# Nanobody mutations against a bacterial YdhG-like protein

The target was a bacterial YdhG-like domain-containing protein.

Target sequence: MSDLKTQPTGASVDAFIDGLDSERRREESRRLVEILRDVTGEEPEMWGEKIVGFGRYHYRYASGHEGDWMRIGFAPSKRHLSLYCMGGAADAHADILGRLGPHRTGSGCVYVTRLDRVDEGVLRELFEANLARLAATYDD

Starting nanobody sequence: QLQLVESGGGLVQAGGSLRLSCTASGSVKREGWFRQGPGKEREFVAYIIISTGATFYADSVKGRFTISRDNAKNTLYLQMNSLKSEDTAVYYCAANRLGGKYRLVWGKGTRVTVSS

Predicted starting complex, target first:
């Protein structure tokens, strides 16, 4: 197989967060869990070794490839927090992103260096917009 | 079970206006409008977060459509101005129950036809 899909693992999200080396990343990750639990109404689950995800949807590409993915999530690292906002292209959220604070985009993610430098209300708007776009595509 | 009832669809000439309404039978956390045009996939139009009043719009409708809510009547509105033939679609109200999981509850839809 030329491609390995990231899967839910059942591993403890609390243990993963507690195991992060940086106190700031632990605090930021706990805050993101609070925000995303509130926005989604879902409990977090680990996807692969490092991604904290919320909700699920099933995709099927024109190629015939299919699988499950999280609706929204994040992965902390030393350089940044990767926000997995799977609900749209950057232009669909351009106004929201313009008000967020420092960030970069790429590979279907929004990258934030520090959570305390972004507007949390705008971050919630971004999450809501991405969830709405997924619902339009994948929910009956 | 939460029920959503849309109204206000109809036939309108390009450049005209319509207002859609959606009345919910119970408490909702977030509520919005989606649409599906002929031969097209369903797409997001607009939604509102009840607790904060924050609103969000698809780029294709910004500046022309306004979402609003009368919380006392538990009724969501979509004011559609400067309508184009591309806005022709079945418009669906959708909402999350207050205190529920993410899954949306959908209305039956109301048809909007924009003629040139």
């Amino acid at each position: 197989m030329s491609d390995l899909k990231t899967q839910p693992t059942g591993a403890s999200v609390d243990a993963f967060i507690d195991g992060l080396d940086s106190e700031r990343r632990r605090e930021e990750s706990r805050r993101l869990v609070e925000i995303l639990r509130d926005v989604t109404g879902e409990e977090p689950e680990m996807w692969g070794e490092k991604i904290v995800g919320f909700g699920r949807y099933h995709y099927r590409y024109a190629s015939g490839h299919e699988g499950d993915w999280m609706r929204i999530g994040f992965a902390p690292s030393k350089r940044h927090l990767s926000l997995y906002c799977m609900g749209g292209a950057a232009d669909a959220h351009a106004d929201i992103l313009g008000r967020l604070g420092p960030h970069r985009t790429g590979s279907g993610c929004v990258y934030v260096t520090r959570l305390d430098r972004v507007d949390e209300g705008v971050l919630r708007e971004l999450f809501e917009a991405n969830l709405a776009r997924l619902a339009a595509t994948y929910d009956d | 079970q939460l029920q959503l009832v849309e109204s206000g669809g109809g036939l309108v000439q390009a450049g005209g206006s319509l207002r859609l309404s959606c009345t919910a039978s119970g408490s909702v956390k977030r509520e919005g409008w989606f649409r599906q045009g002929p031969g097209k996939e369903r797409e997001f139009v607009a939604y509102i977060i009840i607790s904060t009043g924050a609103t969000f719009y698809a780029d294709s409708v910004k500046g022309r459509f306004t979402i609003s809510r009368d919380n006392a009547k538990n009724t969501l509105y979509l004011q559609m101005n400067s309508l184009k033939s591309e806005d022709t679609a079945v418009y669906y109200c959708a909402a999350n129950r207050l205190g529920g999981k993410y899954r949306l509850v959908w209305g039956k839809g109301t048809r909007v036809t924009v003629s040139s």

However plausible they seem, all structures and binding effects described here were predicted, not measured.

## 1. A54V

The binder mutation A54V was predicted to be neutral, and the starting design remained the parent. Alanine had only grazed target E125, and valine made no steady contact, so little was at stake.

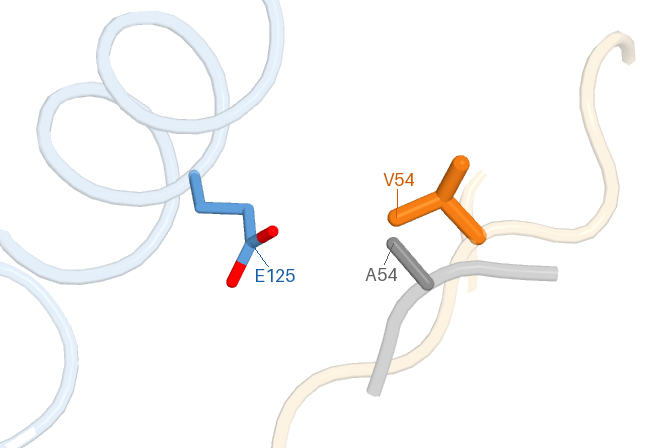
A54V near target E125, with the old side chain in gray, the new one in orange and the target in blue. In every panel, a dashed line is a polar contact in that particular model; the description keeps to bonds found in a majority of the models.

## 2. G100D

With G100D, the modelled interface deteriorated sharply. The binder's glycine had lightly touched target loop residue G41, and the mutant could not be placed confidently. The binder loop may need glycine's backbone freedom, or may tolerate negative charge poorly.

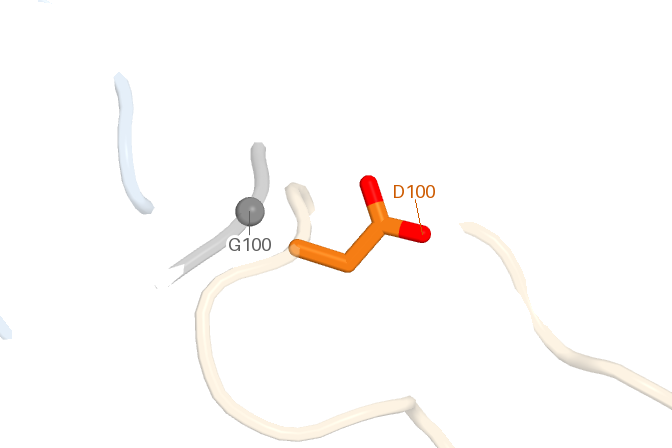
G100D, with no target residue near enough to be drawn.

## 3. Y47T

Y47T made the modelled interaction weaker. The binder's tyrosine had packed against target helix residues E128, A129 and A132, hydrogen-bonding to the backbone of the first two. The mutant had no reliable pose; threonine kept a hydroxyl but probably lacked the reach to cover this surface.

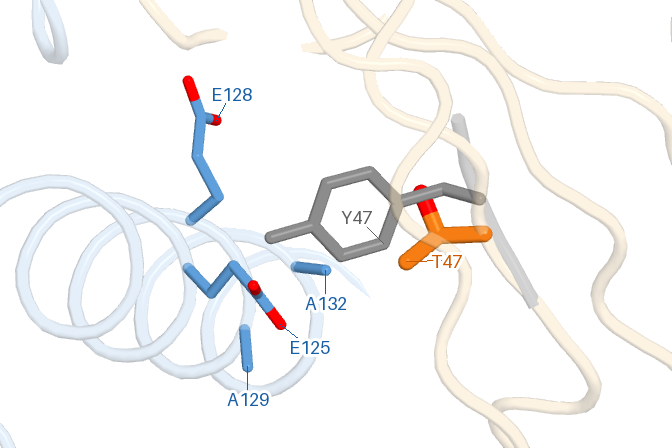
Y47T beside target E125, E128, A129 and A132.

## 4. L104R

L104R was predicted to be strongly deleterious. Binder L104 had rested on target A135, whereas the arginine design had no convincing placement. A long, charged side chain was presumably a poor match for this small nonpolar patch.

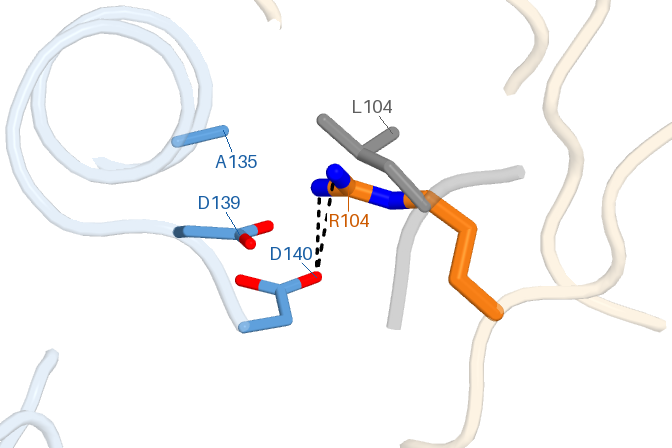
L104R with target A135, D139 and D140.

## 5. A54T

A54T left the modelled interaction about as strong as before and was not retained. Threonine packed against target E125, which alanine had merely brushed. Elsewhere, binder K101 packed against target E42, while binder D59 approached the like-charged target D95, so gains and costs may have cancelled.

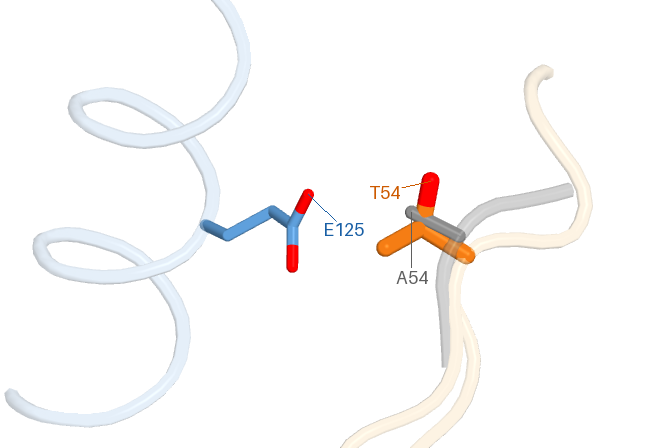
A54T next to target E125.

## 6. K29Y

The prediction for K29Y was neutral, so the parent kept lysine. Binder K29 had formed a salt bridge with target D38 and a hydrogen bond to its backbone. Tyrosine instead lay against target G41, but the binder also adopted a different pose, which complicated the comparison.

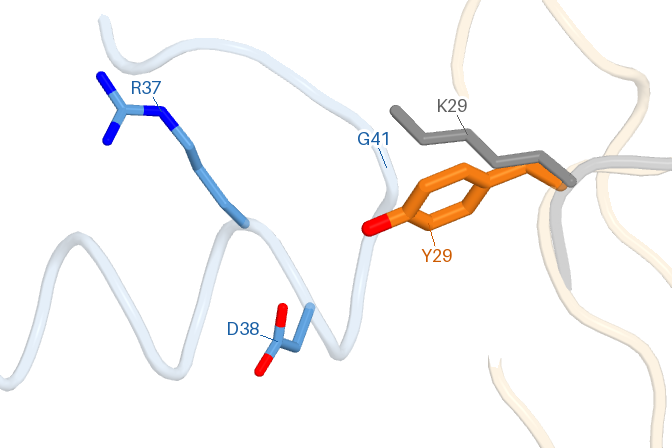
K29Y near target R37, D38 and G41, with the old binder superimposed on the new pose.

## 7. R30K

R30K made no appreciable difference to the modelled interaction and was set aside. Like the binder's arginine, lysine hydrogen-bonded to the backbone of target V39 and met target E128 through packing and a salt bridge. Binder Y47 lost its packing on target A132 without evident cost.

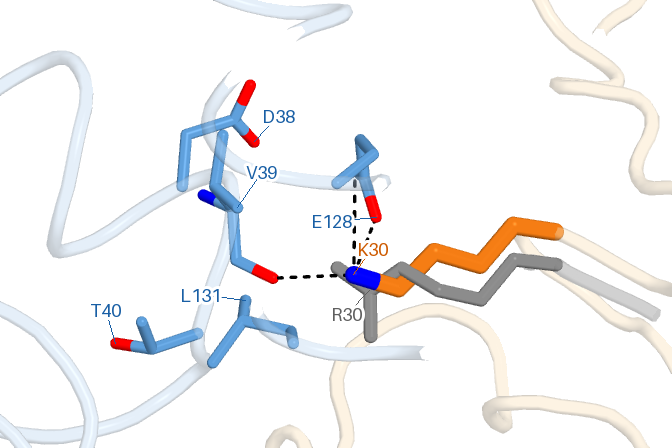
R30K among target D38, V39, T40, E128 and L131.

## 8. Y47A

The modelled interface deteriorated with Y47A. Alanine removed the binder's ring and hydroxyl from beside target E128, A129 and A132, and no dependable pose emerged. Together with Y47T, this suggested that a large side chain was needed to reach the helix.

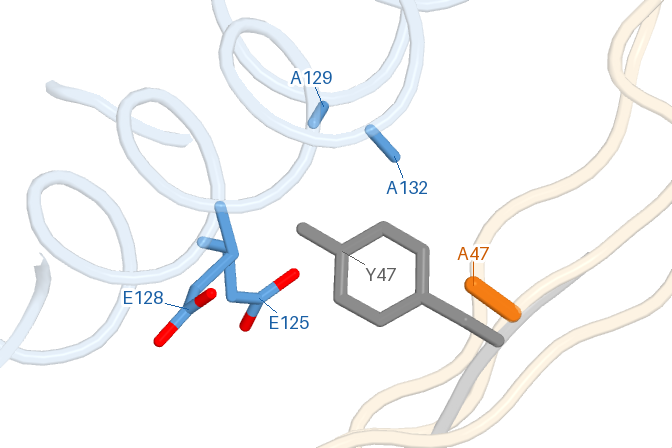
Y47A facing target E125, E128, A129 and A132.

## 9. N96R

N96R was predicted to be beneficial, and this design became the parent. The binder's asparagine had made no steady contact. The longer, positive arginine formed a salt bridge with target E128 and a hydrogen bond to the backbone of target V39, while binder R30 lost its own bond there. New packing may also have helped: binder Y102 met target E42 and G55, and binder W106 met target D139.

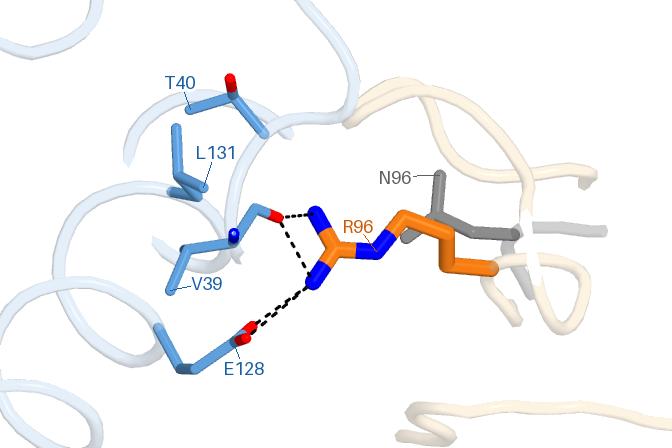
N96R with target V39, T40, E128 and L131.

## 10. F56Y

F56Y was predicted to be neutral and was not carried forward. Binder F56 had packed against target I96 and E125. Tyrosine packed against target I96 and A129 and hydrogen-bonded to H93, R133 and the backbone of A92. These bonds may only have repaid the cost of taking polar groups out of water.

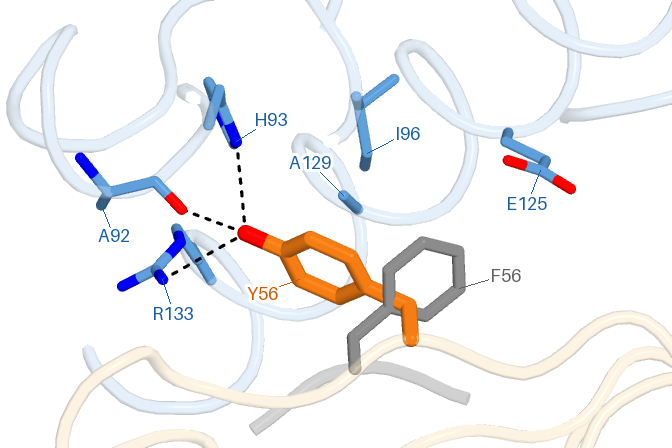
F56Y among target A92, H93, I96, E125, A129 and R133.

## 11. L104I

The modelled interaction became much weaker with L104I. The binder's leucine had packed against target A135 and made a backbone hydrogen bond to target D139; the mutant could not be positioned reliably. Isoleucine is similarly hydrophobic but branches nearer the backbone, so shape probably mattered here.

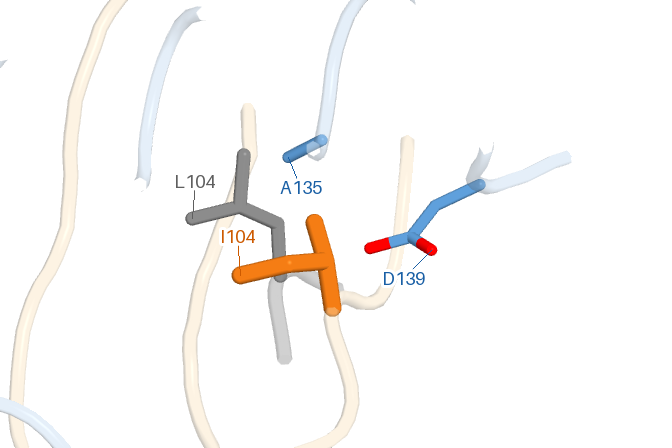
L104I beside target A135 and D139.

## 12. K29R

With K29R, the modelled interface improved, and the mutation joined N96R in the parent. Lysine had formed a salt bridge only with target D38. Arginine lost the hydrogen bond to that residue's backbone but packed against it and paired with both D38 and E128. Its broad charged group plausibly gained enough from spanning two acids to offset the nearby positive target R124. Binder Y47 also regained packing on target A129 and hydrogen bonds to the backbone of E128 and A129.

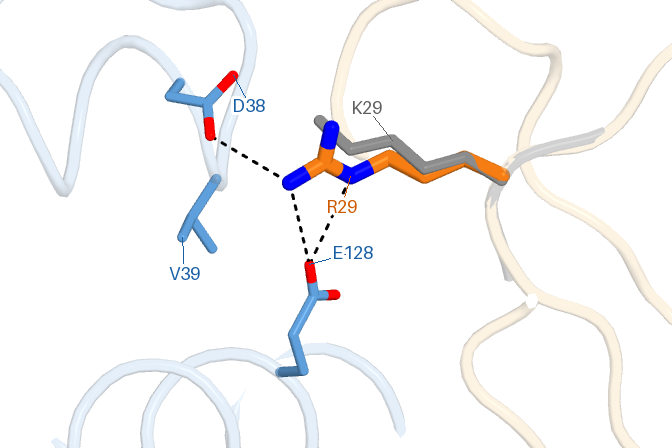
K29R with target D38, V39 and E128.

## 13. S51D

S51D left predicted binding essentially unchanged, and the parent stood. Neither residue at this binder position touched the target steadily, which probably explained why the charge was tolerated. Binder Y47 lost its hydrogen bond to the backbone of target E128 with no apparent penalty.

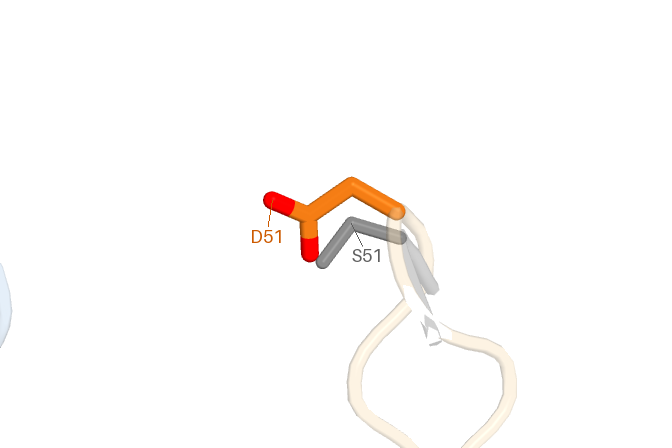
S51D, with no target residue within drawing distance.

## 14. R29Y

R29Y was predicted to be deleterious. Tyrosine only skimmed target D38 and E128, giving up both of the binder arginine's salt bridges. Binder F34 also lost its packing on target A132, and binder K101 its salt bridge with target E42. Tyrosine had matched lysine in an earlier parent, so the advantage seemed specific to arginine rather than to any positive charge.

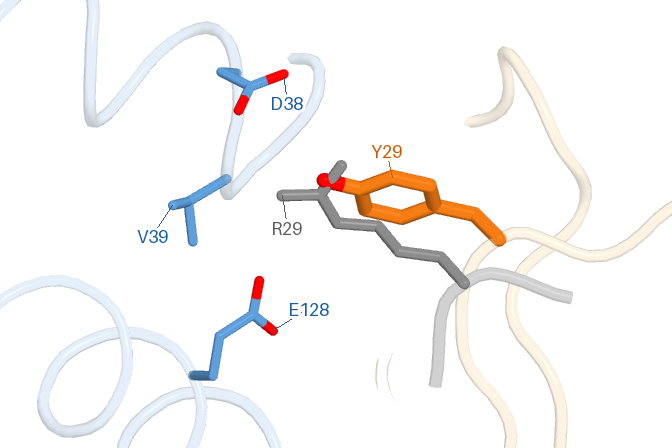
R29Y near target D38, V39 and E128.

## 15. R103D

R103D greatly weakened the modelled interaction. Binder R103 had sat near the like-charged target R71, so charge reversal might have looked attractive, yet the mutant had no trustworthy pose. The contacts did not explain this result.

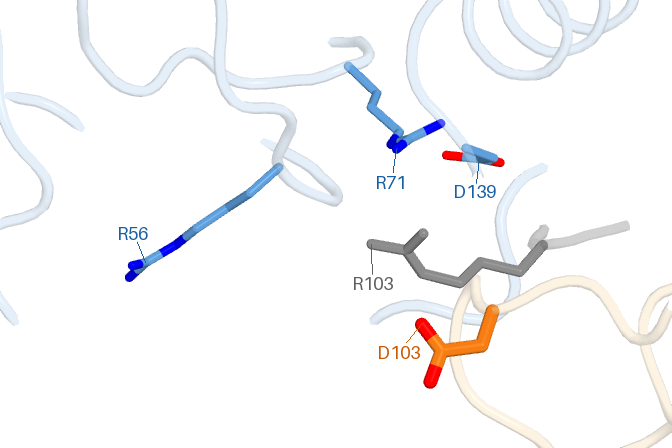
R103D with target R56, R71 and D139.

## 16. R30S

The modelled interface improved greatly with R30S, which was added to the parent. Binder R30 had formed a salt bridge with target E128, bonded to its backbone and packed against target L131; serine scarcely reached E128. Binder F56 gained packing on target A129 and binder L104 regained its backbone bond to target D139, while binder Y47 lost its contacts with E128 and its bond to A129.

With binder R29 and R96 already near target E128, a third arginine may have caused crowding or repulsion that serine relieved. Serine was not tried without those two, so this remained an inference.

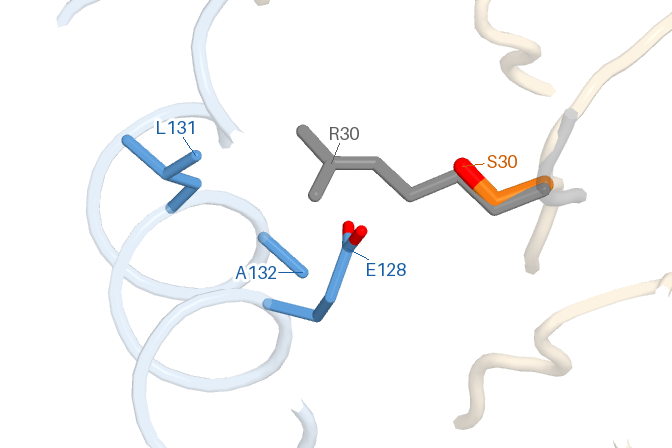
R30S beside target E128, L131 and A132.

## 17. R96N

The reversion R96N made the modelled interaction far weaker, so arginine stayed. Asparagine lost the hydrogen bond to the backbone of target V39 and hardly touched target E128. Binder R42, F44 and Y102 each lost a contact, and gains by binder S30, K101 and W106 evidently did not compensate. Arginine's reach to the target backbone may have steadied the wider interface.

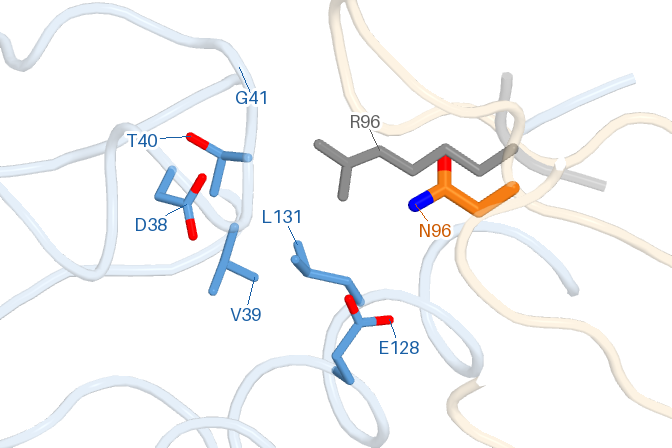
R96N among target D38, V39, T40, G41, E128 and L131.

## 18. K101T

K101T was predicted to be neutral and was not adopted. Both binder side chains made only glancing contact with target loop residues G41 and E42 and neighbouring T40, suggesting that lysine's charge added little in this parent.

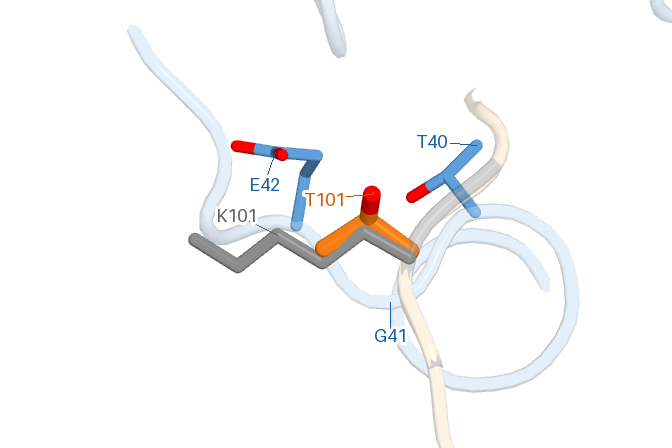
K101T near target T40, G41 and E42.

## What the target wants from a binder

The best design carried K29R, R30S and N96R. Its modelled interaction was far stronger than that of the starting design, and its interface was predicted with confidence.

Final nanobody sequence: QLQLVESGGGLVQAGGSLRLSCTASGSVRSEGWFRQGPGKEREFVAYIIISTGATFYADSVKGRFTISRDNAKNTLYLQMNSLKSEDTAVYYCAARRLGGKYRLVWGKGTRVTVSS

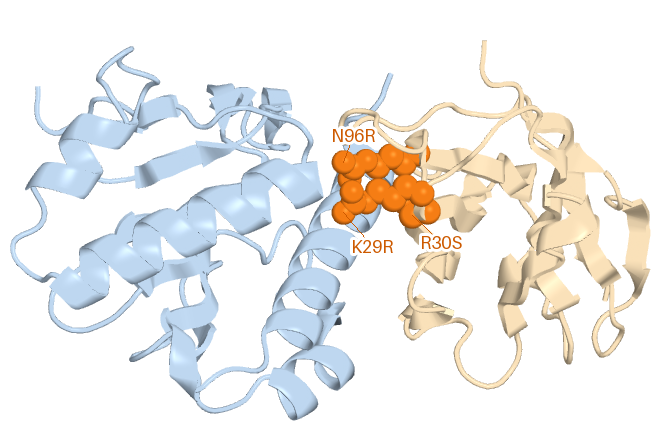
The final complex, with the target in pale blue, the binder in pale orange and the side chains changed by K29R, R30S and N96R as orange spheres.

The predictions favored carefully placed positive charge: arginine at binder position 29 to span target D38 and E128, arginine at 96 to reach the backbone of target V39, and a small serine at 30 alongside them.

They also favored nonpolar cover over the target's alanine-rich helix, with binder Y47 on target A132 and binder L104 on target A135. Either phenylalanine or tyrosine served at binder position 56, against target I96. Binder F34, F44 and W106 added helix packing, binder Y102 lay against the target around T40, binder R42 bonded to the target backbone, and binder K62 paired with target D95, although none of these six was tested by mutation.

In the binder, the predictions argued against shrinking Y47, replacing L104 with arginine or even isoleucine, giving up R29 or R96, and placing aspartate at 100 or 103. The substitutions tried at 51, 54 and 101 were tolerated but offered no predicted gain.